Designing a minibinder for a bacterial GntR-family transcriptional regulator

Target, a GntR-family transcriptional regulator: MDFKDNRPIYLQIAALVCARIVEGEWQERIPSVRDLGSELGVNPNTCMRSYEYLTREDIIVIKRGIGYFVAEGAREKIVAMQRREFIEDTLPDIFAQMRSLGITIEELIKFYHVS

Starting binder: MNKEEIAEKLIEKISEFLEENSEESEESIEAMAIVAIAWVMFLLESYFDNDKELEDKLLDIAMEYIKELSEEEKDKLFDFMDELNDAFDELVAQ

Structure prediction before any mutation:
């Protein structure tokens, strides 16, 4: 886990699940909440909260009596979610820091092209 | 504390939680109760008997009924489940 990650643990777990889906570790079936909780050393109710969030976002689906599965188009949805979070949450913080430090947009453009 | 005494204490906490949310719909109150009871049963089963098939069924029941709740109701219920975890840990330590 990231030392600077101040998000609730269930959102950190959701991000981990998303990462494993994008990386191809889980292509169809994903672990039960109990198995994931055991792997991560967290209470299963926290994994339940993560899975409920991911279900609401159409990243995973529950097949009653069978288990949890990667939803159709999940990778594209994950990228869209991550892009939205970057624009809405990450960039404003970066811009606030730039204003505080006197870093200009012109300087940022130069760094973007050199990196 | 034995299994029955712990169950009694946690059921009291569930009753208090449901009373605090008594203005929600009957369907929401019923779903919250089913999830909370299933979770208490899971904690007890996991600690005392550890029957994995029963544990999985209890988690499945909880996940099924959580879907019937509003976003706000879900947040309240998940926070309460964390409180139940803390209460359980304290009670088994006695």
């Amino acid at each position: 886990m990231d030392f600077k990650d101040n998000r609730p643990i269930y959102l950190q777990i959701a991000a981990l699940v998303c990462a494993r889906i994008v990386e191809g570790e889980w292509q169809e079936r994903i672990p039960s909440v109990r198995d994931l909780g055991s792997e991560l050393g967290v209470n299963p109710n926290t994994c339940m909260r993560s899975y409920e969030y991911l279900t609401r976002e159409d990243i995973i689906v529950i097949k009653r009596g069978i288990g949890y599965f990667v939803a159709e188009g999940a990778r594209e949805k994950i990228v869209a979610m991550q892009r939205r979070e970057f624009i809405e949450d990450t960039l404003p913080d970066i811009f606030a820091q730039m204003r505080s430090l006197g870093i200009t947009i012109e300087e940022l453009i130069k760094f973007y092209h050199v990196s | 504390m034995n299994k029955e005494e712990i169950a009694e204490k946690l059921i009291e906490k569930i009753s208090e939680f449901l009373e605090e949310n008594s203005e929600e719909s009957e369907e929401s109150i019923e779903a919250m109760a089913i999830v909370a009871i299933a979770w208490v049963m899971f904690l007890l089963e996991s600690y005392f008997d550890n029957d994995k098939e029963l544990e999985d069924k209890l988690l499945d029941i909880a996940m099924e009924y959580i879907k019937e709740l509003s976003e706000e109701e879900k947040d309240k219920l998940f926070d309460f489940m964390d409180e139940l975890n803390d209460a359980f840990d304290e009670l088994v330590a006695q």

All structures and outcomes here are model predictions, and none is an experimental measurement.

What does Asp75Thr + Phe78Asn do to the starting binder?

Prediction: Affinity is far lower, and no reliable complex is modelled. In the binder's fourth helix, Asp75 forms a salt bridge with target Arg49, while Phe78 rests against target Met48, Arg49 and Glu52. Losing both a negative charge and a broad aromatic surface probably undermines this patch. The starting binder remains the parent, the design that receives the next swaps.

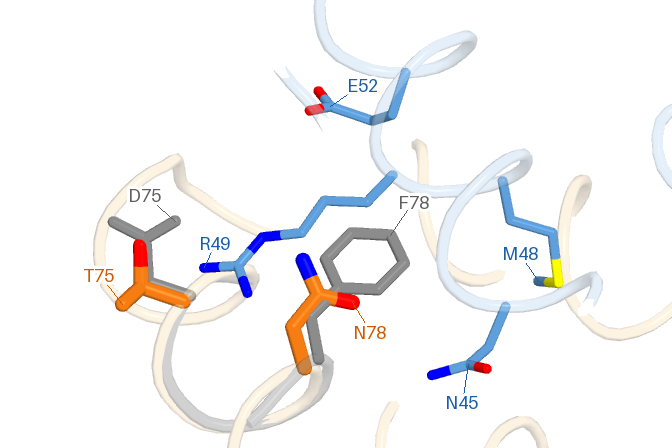
Asp75Thr + Phe78Asn laid onto the parent's pose near target Met48, Arg49 and Glu52, with old side chains gray, new ones orange and target residues blue. In every panel, a dashed line is a polar contact in that particular model; the discussion ignores those that don't recur across predictions.

How does Lys52Pro + Asn85His compare?

Prediction: This design is expected to be a stronger binder and becomes the parent. Proline removes a positive charge from beside target Arg34, and binder Glu55 gains a salt bridge to that arginine. In the fourth helix, His85 hydrogen-bonds to target Asn43, whereas Asn85 bonded to target Asn45. Relief of charge repulsion is a plausible cause, though either swap could contribute.

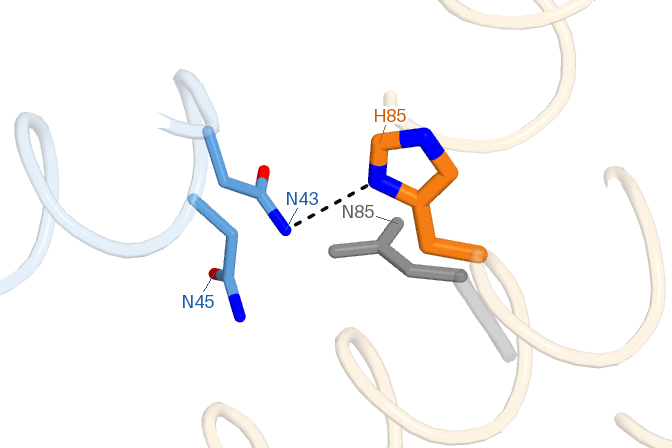
Asn85His beside target Asn43 and Asn45.

What follows from Phe42Val + Lys67Arg + Glu71Ser + Asp75Asn?

Prediction: The design underperforms in silico, so the parent stays. Valine loses the contact Phe42 made with target Pro44, and serine gives up Glu71's salt bridge to target Arg56. Asn75 holds target Arg49 by a hydrogen bond in place of a salt bridge. Arg67, like the lysine, only grazes target Ile62. Weaker charge pairing may account for the loss.

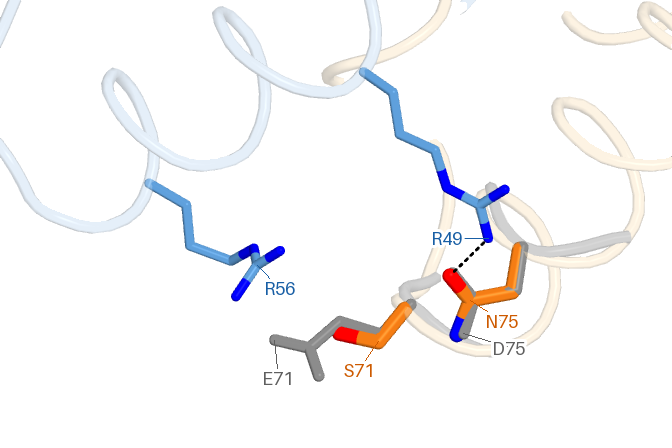
Asp75Asn and Glu71Ser with target Arg49 and Arg56.

What about Leu59Phe + Met63Arg + Asp75Ser + Asp79Tyr?

Prediction: A large loss is computed, with no dependable pose, and the swaps are dropped. In the third helix, Leu59 lies against target Val33, Arg34 and Met48, and Met63 against target Met48, Tyr51, Glu52 and Tyr68. Arginine probably suits this largely hydrophobic surface poorly. Both aspartates that pair with target Arg49 also disappear.

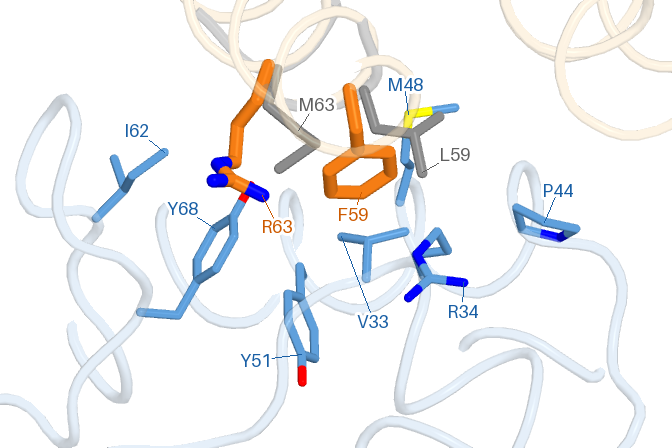
Met63Arg and Leu59Phe overlaid on the parent's pose near target Val33, Met48, Tyr51 and Tyr68.

How does the parent respond to Leu59Phe + Lys74Arg?

Prediction: Affinity is lower, and the parent stands. Phe59 keeps the leucine's partners and adds target Pro44. Arg74 keeps the salt bridge to target Glu52 but now presses against the like-charged target Arg56, which loses its salt bridge to binder Glu71. That disturbance may outweigh the added packing.

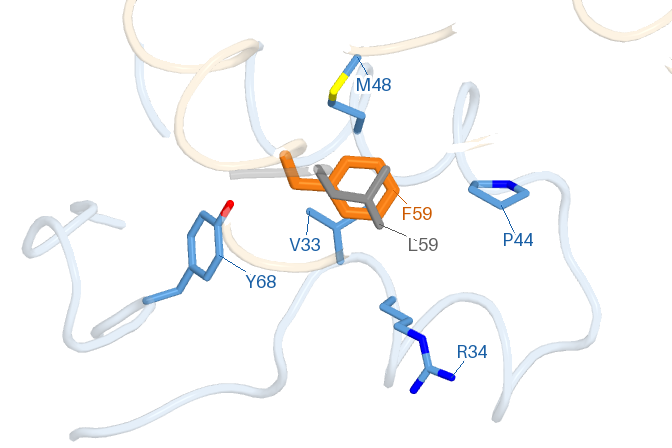
Leu59Phe among target Val33, Arg34, Pro44 and Met48.

What is the effect of Ser15Glu + Glu19Lys + Trp39Tyr + Met81Leu?

Prediction: Affinity is about the same, and the swaps are not kept. In the second helix, Tyr39 gives up tryptophan's contact with target Pro44 but hydrogen-bonds to the backbone of target Asn45, perhaps an even trade. Leu81 touches that asparagine as methionine did. Binder positions 15 and 19 make no lasting target contact.

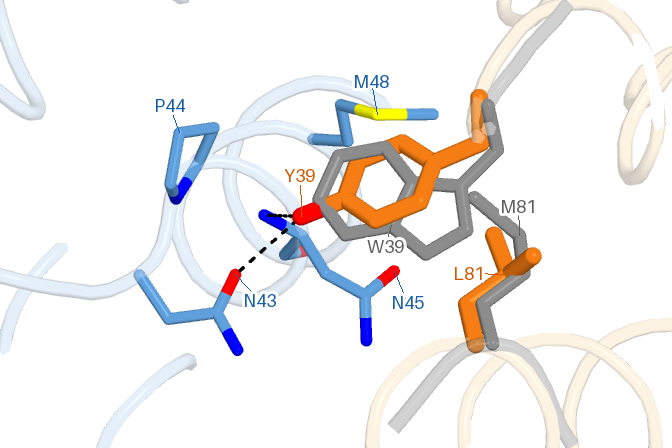
Trp39Tyr and Met81Leu near target Pro44, Asn45 and Met48.

Where does Leu59Trp + Phe78Met + Asp79Pro + Asp82Lys lead?

Prediction: The combination is computed to be highly unfavorable, lacks a credible pose and is discarded. It removes the Phe78 ring, Asp79's salt bridge to target Arg49 and Asp82's hydrogen bond to target Asn45. Proline may also distort the fourth helix, and tryptophan may crowd the space Leu59 fills.

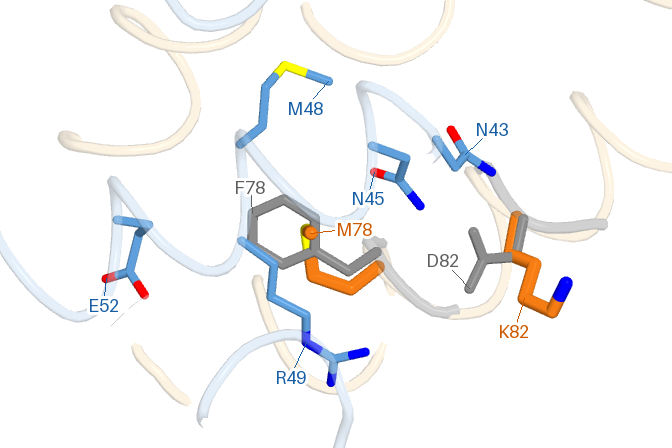
Phe78Met and Asp82Lys placed on the parent's pose near target Asn45, Met48 and Arg49.

What happens with Val35Ala + Met81Lys?

Prediction: Affinity falls sharply and the model finds no convincing complex, so the parent is retained. Binder Val35 has no steady contact with the target, and Met81 touches only target Asn45, so the contacts hardly explain so large a drop. Both swaps reduce hydrophobicity and might weaken the binder's own packing.

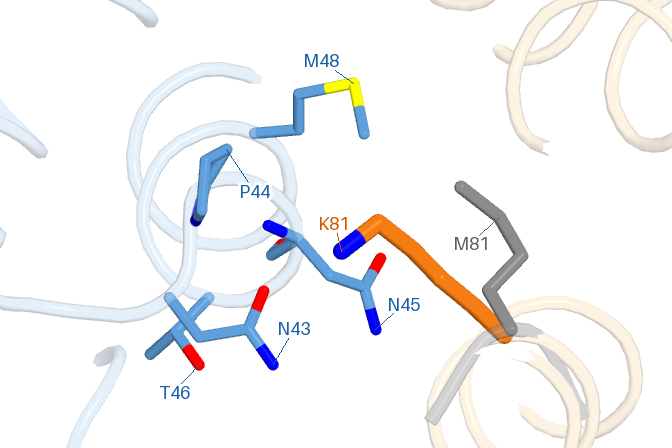
Met81Lys superposed on the parent's pose near target Asn43, Asn45 and Met48.

How does Phe42Ile + Phe78Met fare?

Prediction: It is expected to be a much weaker binder, with no settled pose, and is set aside. Phe42 normally touches target Pro44, while Phe78 spans target Met48, Arg49 and Glu52. Both replacements are hydrophobic, which suggests that shape matters too: flexible methionine may be a poor substitute for a flat ring.

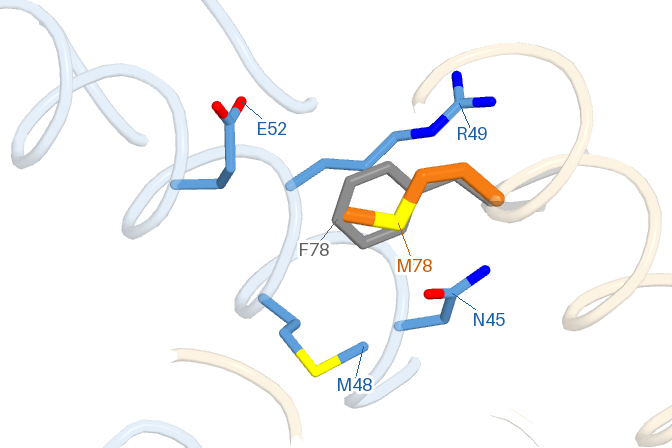
Phe78Met near target Asn45, Met48, Arg49 and Glu52.

What comes of Glu55Gln + Leu59Tyr?

Prediction: The design underperforms badly in silico and is not adopted. Gln55 still lies against target Arg34 but cannot form the salt bridge. Tyr59 keeps the leucine's contacts and reaches target Pro44, yet brings a bulky ring and a polar hydroxyl to a mostly nonpolar patch. Either change could be costly.

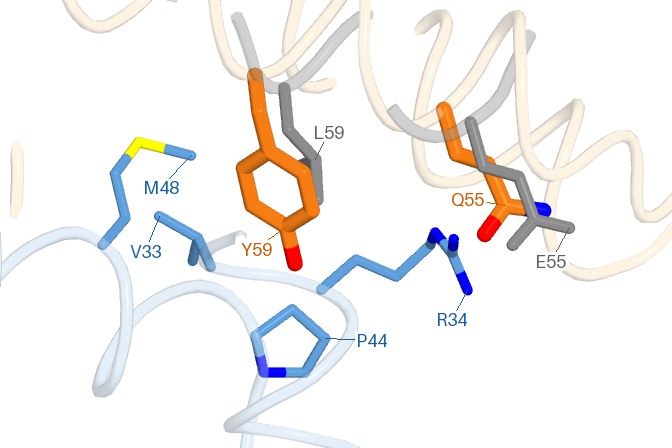
Leu59Tyr and Glu55Gln with target Val33, Arg34, Pro44 and Met48.

What does Met32Phe + Trp39Tyr + Asp60Asn + Asp89Asn do?

Prediction: The result is essentially level with the parent, which stays. Tyr39 again exchanges contact with target Pro44 for a hydrogen bond to the backbone of target Asn45. Asn60 merely brushes target Ile62 and Tyr68, and binder positions 32 and 89 have no steady partner on the target, consistent with little net change.

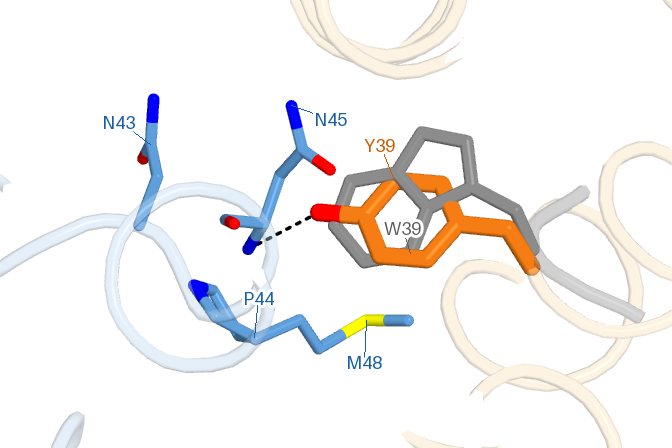
Trp39Tyr beside target Pro44, Asn45 and Met48.

And Trp39Leu + Asp56Pro + Phe78His + Asp79Lys?

Prediction: Affinity is much lower, no trustworthy pose emerges, and the parent holds. Asp56 and Asp79 formed salt bridges with target Arg34 and Arg49 respectively. Both are removed, and Lys79 would probably repel Arg49. Leu39 and His78 also offer less hydrophobic surface to target Met48.

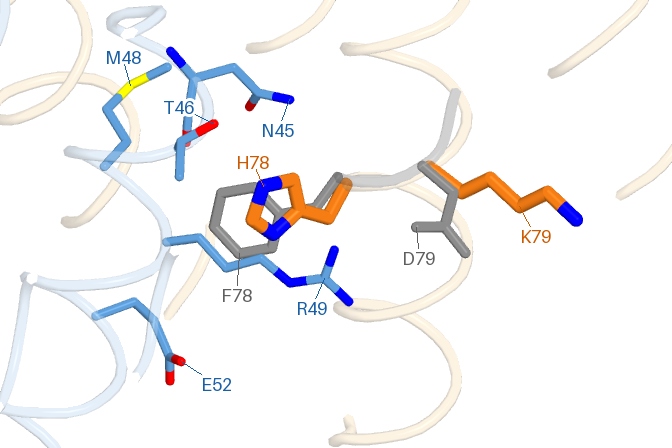
Phe78His and Asp79Lys overlaid on the parent's pose near target Met48, Arg49 and Glu52.

What results from Trp39Tyr + Phe42Gln + Glu71Gln + Asp86Asn?

Prediction: This design outperforms the parent in silico and replaces it. Tyr39 now makes its backbone hydrogen bond to target Asn45 while keeping contact with target Pro44 and Met48. Gln42 only skims Pro44, which binder Leu59 now reaches. Gln71 trades the salt bridge to target Arg56 for a hydrogen bond, and Asn86 makes no lasting contact. Tyrosine brought no gain in its earlier combinations, so the benefit may depend on the accompanying swaps.

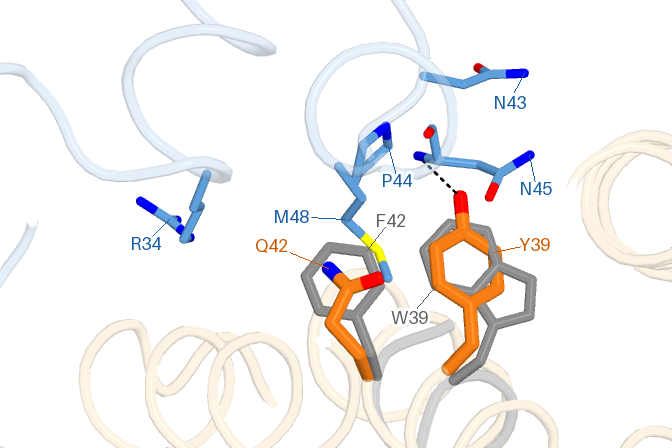
Trp39Tyr and Phe42Gln near target Pro44, Asn45 and Met48.

How does Lys57Tyr + Lys67Leu compare with this parent?

Prediction: Affinity barely moves, so neither swap is carried forward. Leu67 settles against target Thr55 and Ile62, where lysine hardly made contact, and Tyr57 does not engage the target. Meanwhile binder Leu59 loses touch with target Val33, and binder Met63 with target Glu52, possibly cancelling any benefit.

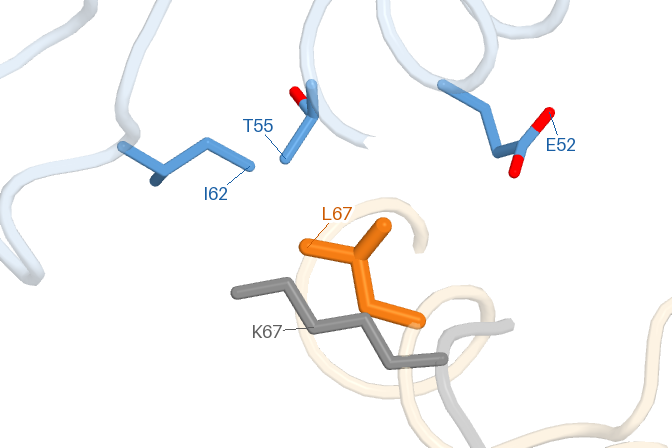
Lys67Leu beside target Thr55 and Ile62.

What is the outcome of Glu55Ile + Asp56Arg + Ala62Val + Asp79Asn?

Prediction: A steep loss is computed, without a reliable pose, and the parent remains. Glu55 paired with target Arg34, while Asp56 lay against it and hydrogen-bonded to target Ser32. Replacing these acids with isoleucine and arginine likely turns attraction into repulsion. Asn79 also forfeits a salt bridge to target Arg49, and Val62 adds bulk near target Met48.

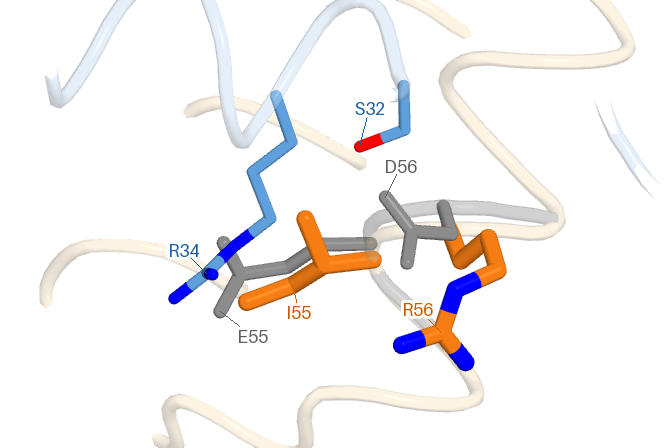
Asp56Arg and Glu55Ile placed on the parent's pose near target Ser32 and Arg34.

What about Glu55Asp + Glu64Gln + Gln71His + Met81Phe?

Prediction: The set is computed to be strongly unfavorable, yields no credible complex and is dropped. Asp55 keeps its charge but may be too short to pair well with target Arg34, and Gln64 cannot keep the salt bridge to target Arg64. His71 and Phe81 put rigid rings where flexible side chains met target Arg56 and Asn45. No single cause can be picked out.

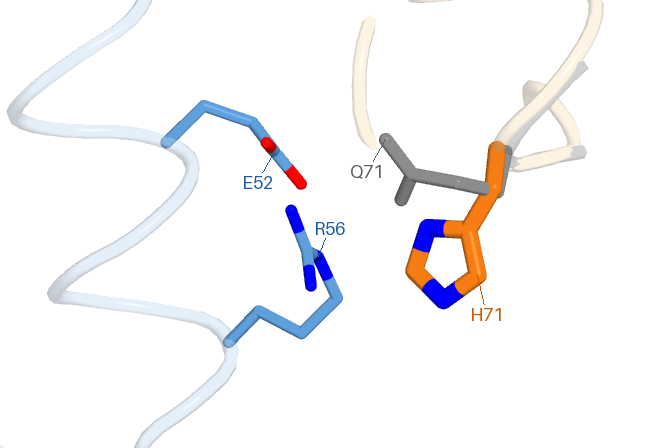
Gln71His superposed on the parent's pose near target Glu52 and Arg56.

What does Asp60Asn + Ser70Asp bring?

Prediction: Affinity is effectively unchanged, and the parent stays. Like the aspartate, Asn60 only grazes target Tyr68. Binder position 70 sits in a loop and makes no steady target contact with either side chain. Both positions appear peripheral.

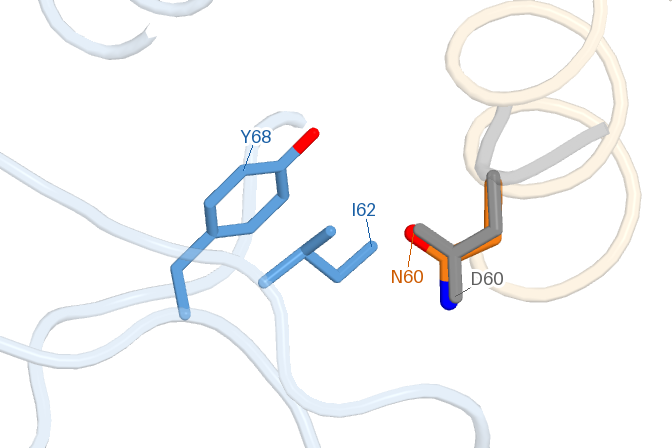
Asp60Asn near target Ile62 and Tyr68.

How does Glu55Asp + Met63Lys + Asp75Glu + His85Gln turn out?

Prediction: It is expected to be a far weaker binder, with no dependable pose, and is not kept. Lys63 puts a charge where methionine rested on target Met48, Tyr51 and Glu52. Asp55 and Glu75 preserve charge but alter the reach toward target Arg34 and Arg49, and Gln85 removes the ring that met target Asn43. Any of these could contribute.

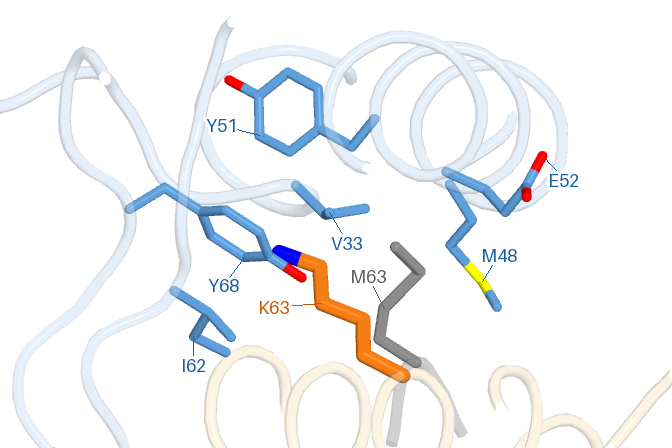
Met63Lys overlaid on the parent's pose near target Met48, Tyr51 and Glu52.

The best design overall carries Trp39Tyr + Phe42Gln + Lys52Pro + Glu71Gln + Asn85His + Asp86Asn. Its interface is confidently modelled, and its predicted affinity is far higher than that of the starting binder.

Final binder: MNKEEIAEKLIEKISEFLEENSEESEESIEAMAIVAIAYVMQLLESYFDNDPELEDKLLDIAMEYIKELSQEEKDKLFDFMDELHNAFDELVAQ

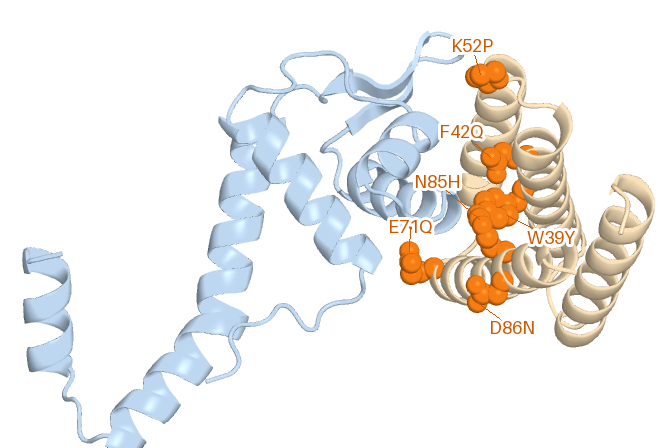
The final complex, with the target pale blue, the binder pale orange and side chains that differ from the start shown as orange spheres.

What does this target want from a binder?

The predictions favor a hydrophobic center around target Met48, built from binder Tyr39 (or tryptophan), Leu59, Met63 and Phe78. Around it, they favor charge pairing: binder Glu55, with Asp56 alongside, at target Arg34; binder Asp75 and Asp79 at target Arg49; binder Glu64 at target Arg64; and binder Lys74 at target Glu52. Hydrogen bonds complete the interface, from binder Tyr39 and Asp82 to target Asn45, His85 to target Asn43, and Gln71 to target Arg56. Methionine or leucine suits binder position 81.

The predictions disfavor positive charges facing target Arg34 or Arg49, aromatic rings at binder position 59, basic residues at 63, and replacing binder Glu55, Asp75, Phe78 or Asp79. Every swap was tested alongside others, so these preferences are inferred from combinations.